# A minibinder at the surface of RimI

The target is the bacterial ribosomal protein S18 acetylase RimI.

Target sequence: MPAAPPPAPLPPATIRPATPEDAPGCAIVHHTSWVETYGGLLPAEHWETDTLEARTATWRRWLAGELTAVVAELDGRVVGVAFADRGREVGGHAPVRDRELWLLYVLAEHHGTGIGQALLGAVVPPGVPAQLWVVEENPRARRFYERHGFVPDGARFVDERLDLAEVRHVR

Starting binder: DFMTEGLTPEQIAAIRAIILELARFLERDYDRLGRPDLVRRFDRYVHALRALGATADQIVLFARSLATDEQYELFLSDFYLYR

The two are predicted to dock like this:
Amino acid sequence: MPAAPPPAPLPPATIRPATPEDAPGCAIVHHTSWVETYGGLLPAEHWETDTLEARTATWRRWLAGELTAVVAELDGRVVGVAFADRGREVGGHAPVRDRELWLLYVLAEHHGTGIGQALLGAVVPPGVPAQLWVVEENPRARRFYERHGFVPDGARFVDERLDLAEVRHVR
Amino acid sequence: DFMTEGLTPEQIAAIRAIILELARFLERDYDRLGRPDLVRRFDRYVHALRALGATADQIVLFARSLATDEQYELFLSDFYLYR
Repeated sequence: MPAAPPPAPLPPATIRPATPEDAPGCAIVHHTSWVETYGGLLPAEHWETDTLEARTATWRRWLAGELTAVVAELDGRVVGVAFADRGREVGGHAPVRDRELWLLYVLAEHHGTGIGQALLGAVVPPGVPAQLWVVEENPRARRFYERHGFVPDGARFVDERLDLAEVRHVR
Repeated sequence: DFMTEGLTPEQIAAIRAIILELARFLERDYDRLGRPDLVRRFDRYVHALRALGATADQIVLFARSLATDEQYELFLSDFYLYR
């Protein structure tokens, strides 16, 4: 391996509200994270319609409409995104918390750096009760949420859009 | 054909009707409803389509075939994007 220069202090990622200009970066993080996480679980045909272009259009619409997503920015680039809202009914399961983490993604090269924890804290502050649904066959995400006080509550359904089982975790 | 594989004419007619209703719902209500309410209603349409025998891929193909470009963009945003 080549010799590394002495480490300079790295600027911490900036955790801030998303703006409409963040839509392409949010879409890249979201789509890239789905490919990495679900690319081995979903049929190849899924990706013919679930494209970066489609996700970019969605994020533009969402961020123009005052959605309250939070991004992690590092070196001028969005490297993570999170969004929380009211608890939702999914799979016939009424919400058991008023707050729900709807999505949280961090680019893989930035996993294990504290960015996921910072995003989670920004959208579901410590001490705030919340729920989330996570794909059962996503052990990295499940371990992350469990380290942050979320526990499975026994609720489970098969997501009919993905044919993947999801389990609820609550805090 | 691939879109209709394994479906009876009765199933196809019912699926088409629900897709057209879903497309109109999205066009009218996507920006008006709060996000949990939008997602809950969208999920009920997906459940009804699956109960009629459509696979997830078939639902997307029916939507692409029957919806306007704008309706299809809204459909994809809800179909793939809250996970």

All structures and binding changes described here are a model's predictions, not experimental observations.

## The chain ends and the tip of helix 4

Round 1 makes the change F2R in the binder's N-terminal loop, and the model finds the design more likely to bind. Phe2 has no lasting contact with the target, whereas Arg2 forms a salt bridge with RimI's Glu48. The charge pairing probably explains the gain, and F2R is carried forward.

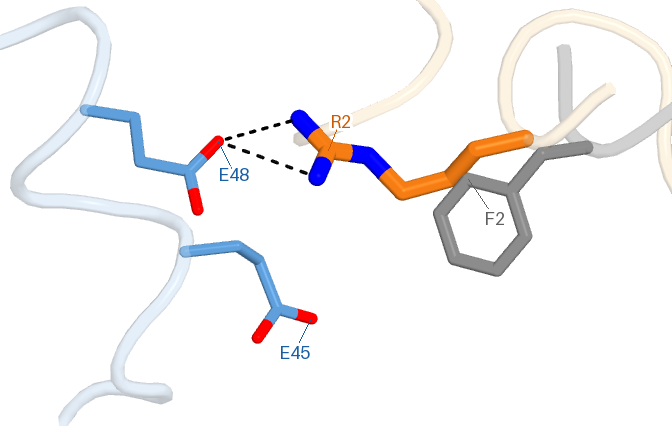
F2R beside target Glu45 and Glu48, with the old side chain gray, the new one orange and target residues blue. In every panel, a dashed line is a polar contact in that particular model; only those that persist from model to model count as bonds in the text.

In round 2, R83Y at the C-terminus is predicted less likely to bind than the best design so far. Arg83 pairs with target Asp159 and Glu166, despite lying near the positive Arg88 and Arg161. Tyrosine hydrogen-bonds to target Arg88 but gives up the salt bridges and a backbone hydrogen bond to target His30. Pairing with the acids seems to outweigh the nearby repulsion.

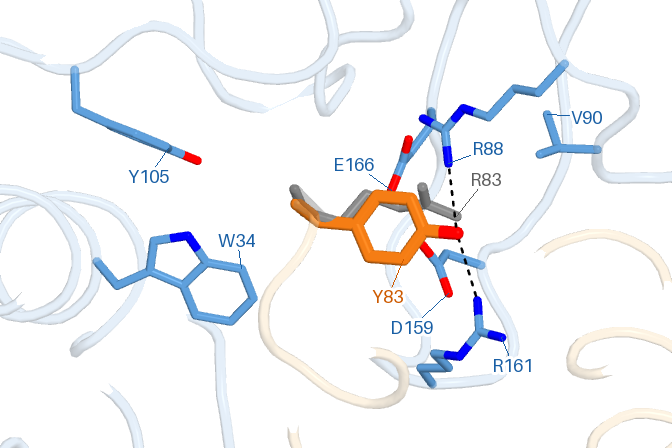
R83Y among target residues including Trp34, Arg88, Asp159 and Glu166.

Round 3 puts F79A into helix 4, making binding far less likely by the model. Phe79 rests against target Arg161 and hydrogen-bonds to it through the backbone. The alanine variant cannot be placed reliably on RimI, so its contacts are unknown, but the ring may be needed to seat this end of the helix.

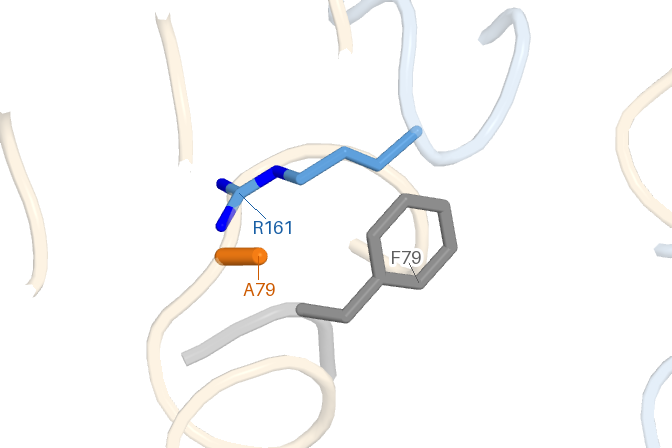
F79A near target Arg161, with the variant superimposed on the earlier design's pose.

With R2N in round 4, the computed likelihood of binding falls. Short, neutral asparagine loses the salt bridge to target Glu48 and finds no stable partner, while binder Tyr80 loses its packing against target Thr49. This suggests that the N-terminal loop benefits from charge and reach, beyond simple polarity. Arg2 stays.

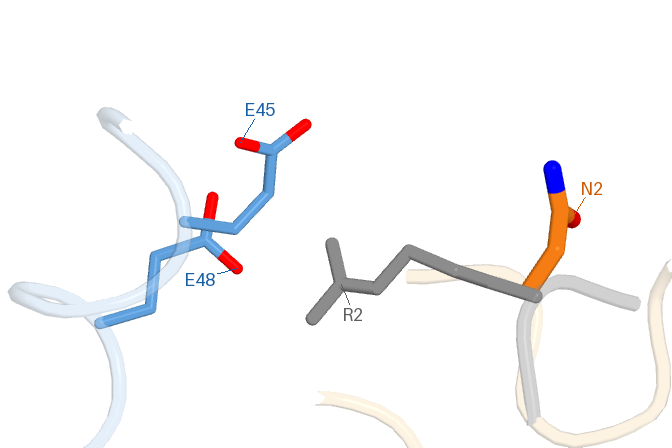
R2N beside target Glu45 and Glu48.

## Along the target's helices

Round 5 introduces Y30E in helix 1, and the model rates the variant less likely to bind. Tyr30 lies against target Arg61 and hydrogen-bonds to Trp62. Glutamate could in principle pair with that arginine, yet it makes no persistent contact. Binder Arg35 also loses its hold on target Phe83, Asp85 and Trp102, so the cost may extend beyond the missing ring.

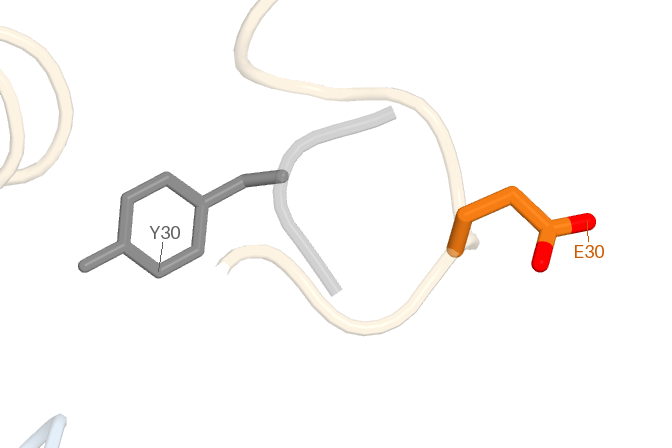
Y30E with the old binder superimposed on the new pose and no target residue near enough to draw.

V60S, in helix 3, lowers the predicted chance of binding in round 6. Val60 sits against target Thr49, which serine only grazes. A branched, nonpolar side chain probably suits the threonine's methyl group better. The variant also relieves a close approach between the like charges of binder Asp57 and target Glu45, evidently without enough benefit.

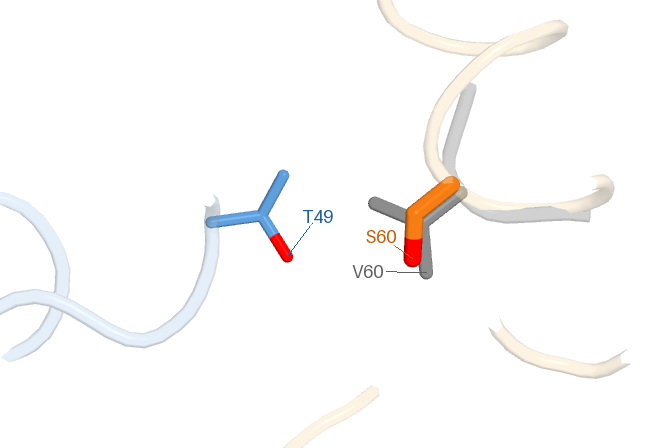
V60S next to target Thr49.

Round 7 places L81F in helix 4, and the design is more likely to bind, by the model. Leu81 contacts target His30, Arg55, Thr58 and Trp62, and phenylalanine exchanges His30 for Ala54 while keeping the rest. Its broad ring may fill this partly aromatic site more fully. The best design so far now carries F2R and L81F.

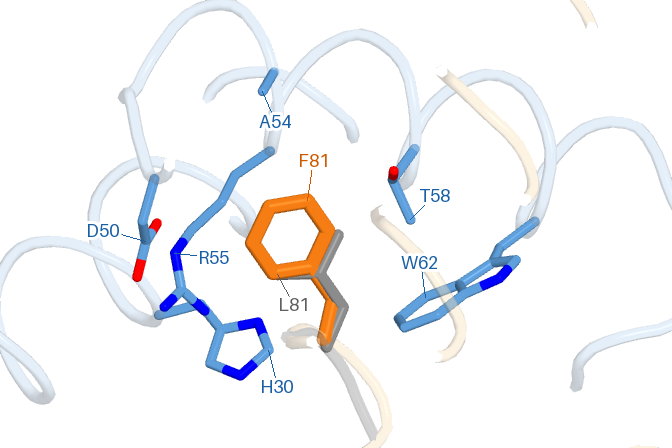
L81F among target His30, Asp50, Ala54, Arg55, Thr58 and Trp62.

## Around target Trp62 and Trp102

In round 8, R35M in helix 2 leaves the design less likely to bind in the prediction. Arg35 lies across target Leu67, Phe83 and Trp102 and forms a salt bridge with Asp85. Methionine preserves the nonpolar contacts but not the bridge, which points to a role for the charge. Binder Tyr82 also loses its hydrogen bond to target Trp62.

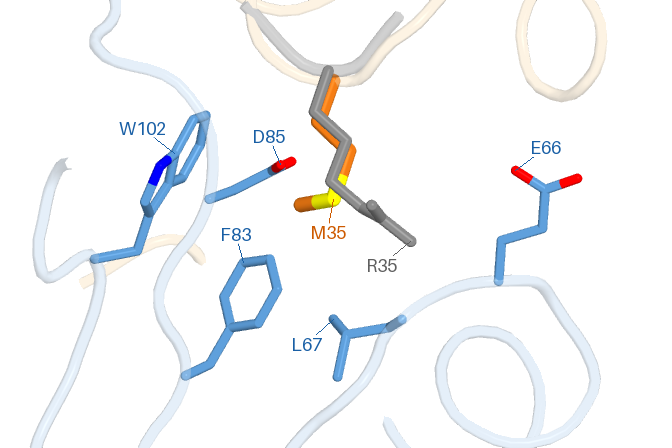
R35M with target Glu66, Leu67, Phe83, Asp85 and Trp102.

Round 9 tries Y30M in helix 1, which the model judges less likely to bind. Like glutamate, methionine fails to replace tyrosine's contacts with target Arg61 and Trp62. Binder Leu33 takes over contact with target Leu67 and Phe83 from Arg35, whose salt bridge is lost. Tyrosine may therefore both grip RimI and help position the neighbouring segment.

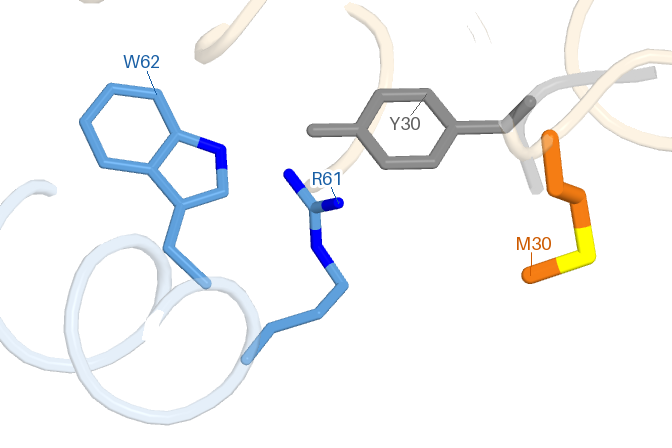
Y30M near target Arg61 and Trp62.

R35H follows in round 10, and predicted binding becomes less likely. Histidine merely brushes target Arg86, abandoning arginine's nonpolar contacts and salt bridge. Further along helix 2, Pro36 and Val39 lose contact with target Trp102. A shorter, mostly neutral ring seems unable to do either of arginine's jobs here.

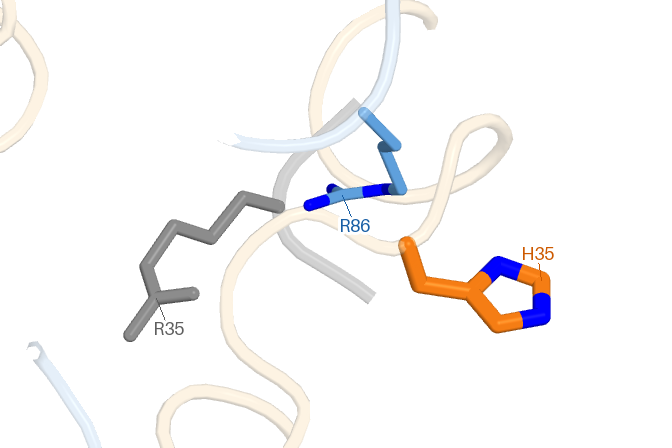
R35H near target Arg86, with the old binder superimposed on the new pose.

## The target's Arg161 loop and the wider interface

Round 11 makes the C-terminal change R83I, and binding is far less likely according to the model. Arg83 leans on target Trp34, pairs with Asp159, and hydrogen-bonds through its backbone to His30 and Tyr105. Isoleucine yields no dependable model of the complex. As with tyrosine, lost charge is a plausible cause, perhaps compounded by branching close to the backbone.

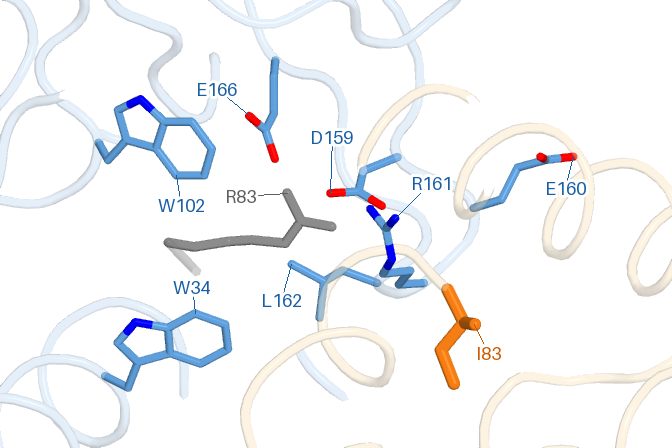
R83I superimposed on the earlier design's pose, near target residues including Trp34, Asp159, Arg161 and Glu166.

For round 12, F42W in helix 2 gives a design that the model considers far less likely to bind. Either ring only skims target Arg161. Elsewhere, binder Val46 gains contact with target Glu160, and binder Arg35 loses target Leu67. These small shifts do not explain so large a drop, though the bigger ring might crowd the binder's own helices.

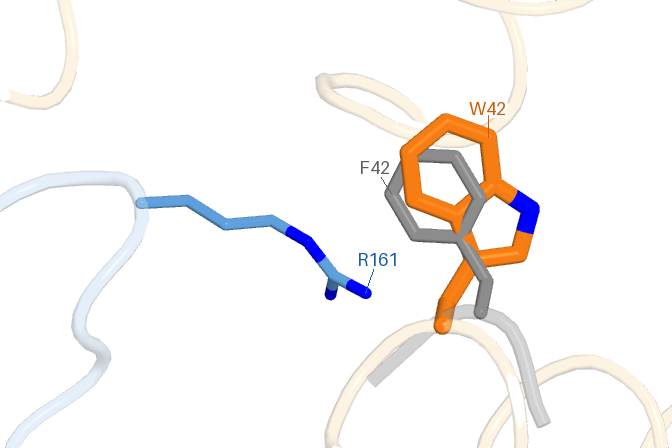
F42W beside target Arg161.

Round 13 brings F79W to helix 4 and reduces the modelled likelihood of binding. Tryptophan keeps phenylalanine's contact with target Arg161 and makes a backbone hydrogen bond to it, but binder Arg35 parts from target Leu67 and Asp85. Together with the alanine result, this suggests that phenylalanine is about the size the site accommodates.

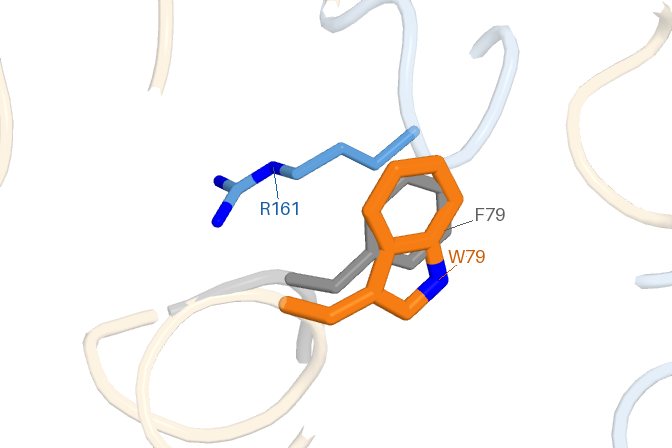
F79W beside target Arg161.

With Y72H, also in helix 4, round 14 produces a variant predicted far less likely to bind. Tyr72 hardly reaches target Thr49, and histidine has no regular partner. Despite some new contacts elsewhere, binder Tyr30 loses its hydrogen bond to target Trp62, Glu73 its salt bridge to target Arg61, and Tyr80 its packing against target Thr49. Tyr72 may support the interface indirectly by keeping the binder's helices aligned.

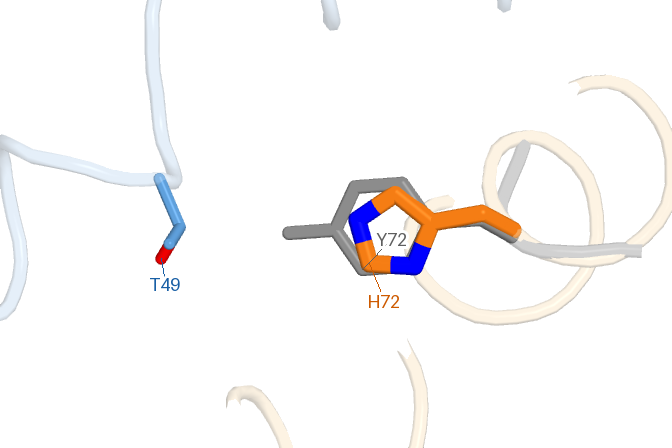
Y72H near target Thr49.

Round 15 sets A56Y in helix 3, and the computed chance of binding drops steeply. Ala56 tucks against target Arg161. Tyrosine retains that contact and also touches and hydrogen-bonds to target Glu160, but binder His47 and Arg50 lose their own hydrogen bonds to that glutamate. The bulky ring appears to displace a more valuable network.

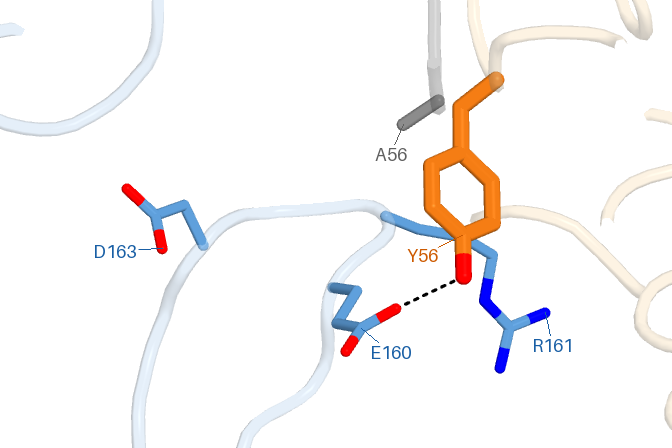
A56Y with target Glu160, Arg161 and Asp163.

In round 16, R35S in helix 2 is less likely to bind, by the model. Serine makes only glancing contact with target Arg86, in place of arginine's spread across Leu67, Phe83, Asp85 and Trp102. Binder Leu33 gains contact with target Trp62 and Trp102, while binder Tyr30 and Pro36 lose interactions. Every replacement tried fits the idea that position 35 needs both length and positive charge.

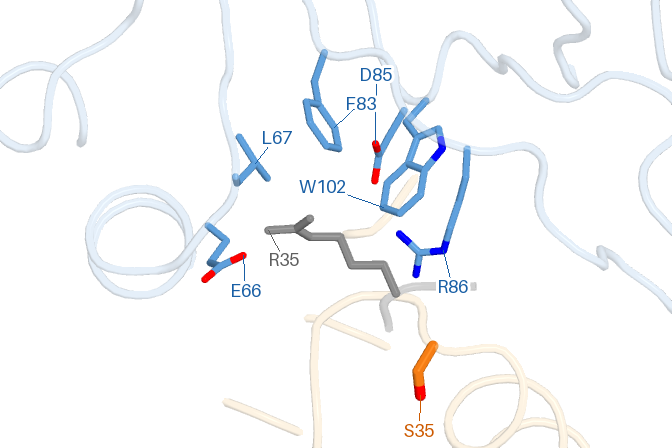
R35S among target Glu66, Leu67, Phe83, Asp85, Arg86 and Trp102.

Round 17 tests F42Y in helix 2, and the model puts its likelihood of binding below that of the best design so far. Tyrosine meets target Arg161 more fully than phenylalanine does, and binder Val46 gains target Glu160, so the contacts do not explain the decline. As with tryptophan, there may be little room for added atoms.

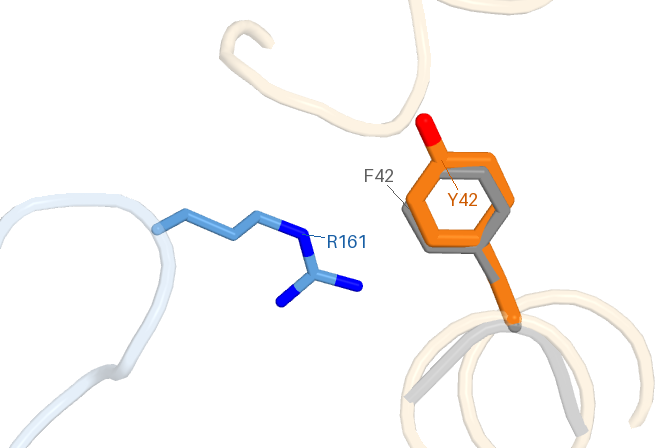
F42Y beside target Arg161.

Round 18 makes Y82F in the C-terminal loop, leaving the design about as likely to bind in the model. Phenylalanine keeps the ring contacts with target Trp62 and Trp102 and the backbone hydrogen bond to Arg88, losing only the hydrogen bond to Trp62. The hydroxyl therefore seems to contribute little. With no clear gain, Tyr82 is retained.

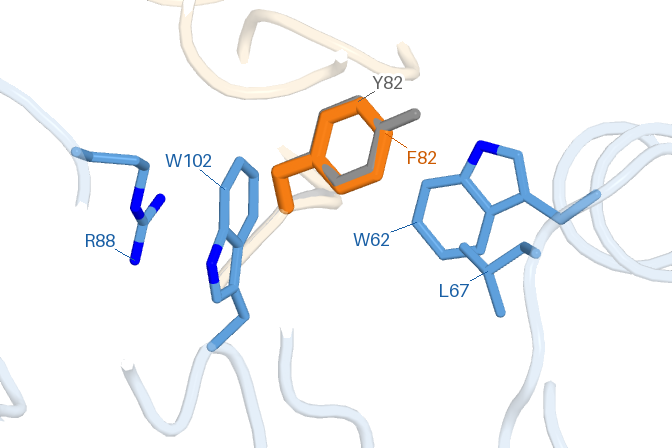
Y82F among target Trp62, Leu67, Arg88 and Trp102.

## The whole interface

The best design overall combines F2R and L81F. By the model, it is far more likely to bind than the starting design, and its interface is predicted with confidence.

Final binder: DRMTEGLTPEQIAAIRAIILELARFLERDYDRLGRPDLVRRFDRYVHALRALGATADQIVLFARSLATDEQYELFLSDFYFYR

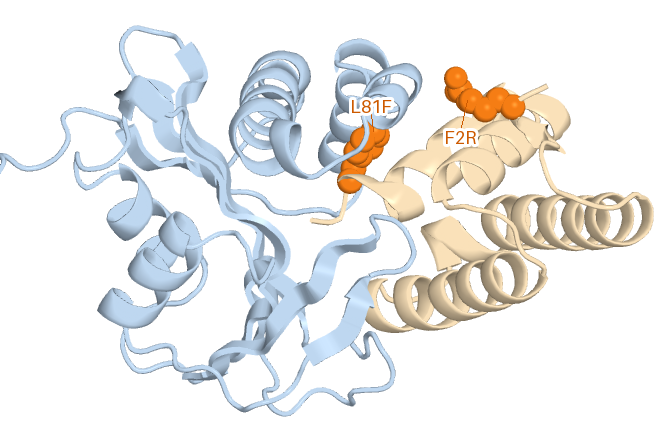
The final complex, with RimI pale blue, the binder pale orange, and the changed side chains Arg2 and Phe81 as orange spheres.

The predictions favor arginine at binder positions 2, 35 and 83, facing target Glu48, Asp85 and Asp159 respectively. At 35 and 83, the long side chain also lies against aromatic surface. They favor rings at other contact points: Tyr30 by target Arg61 and Trp62, Phe79 against target Arg161, phenylalanine over leucine at 81, and either tyrosine or phenylalanine at 82. Helix 3 fares better with compact, nonpolar Ala56 and Val60 than with the alternatives tried.

The model argues against replacing those arginines with neutral residues, removing the ring at 30 or 79, or adding bulk at 42, 56 or 79, even when the larger residue makes new contacts. It also favors leaving binder Phe42 and Tyr72 in place, although they scarcely meet the target.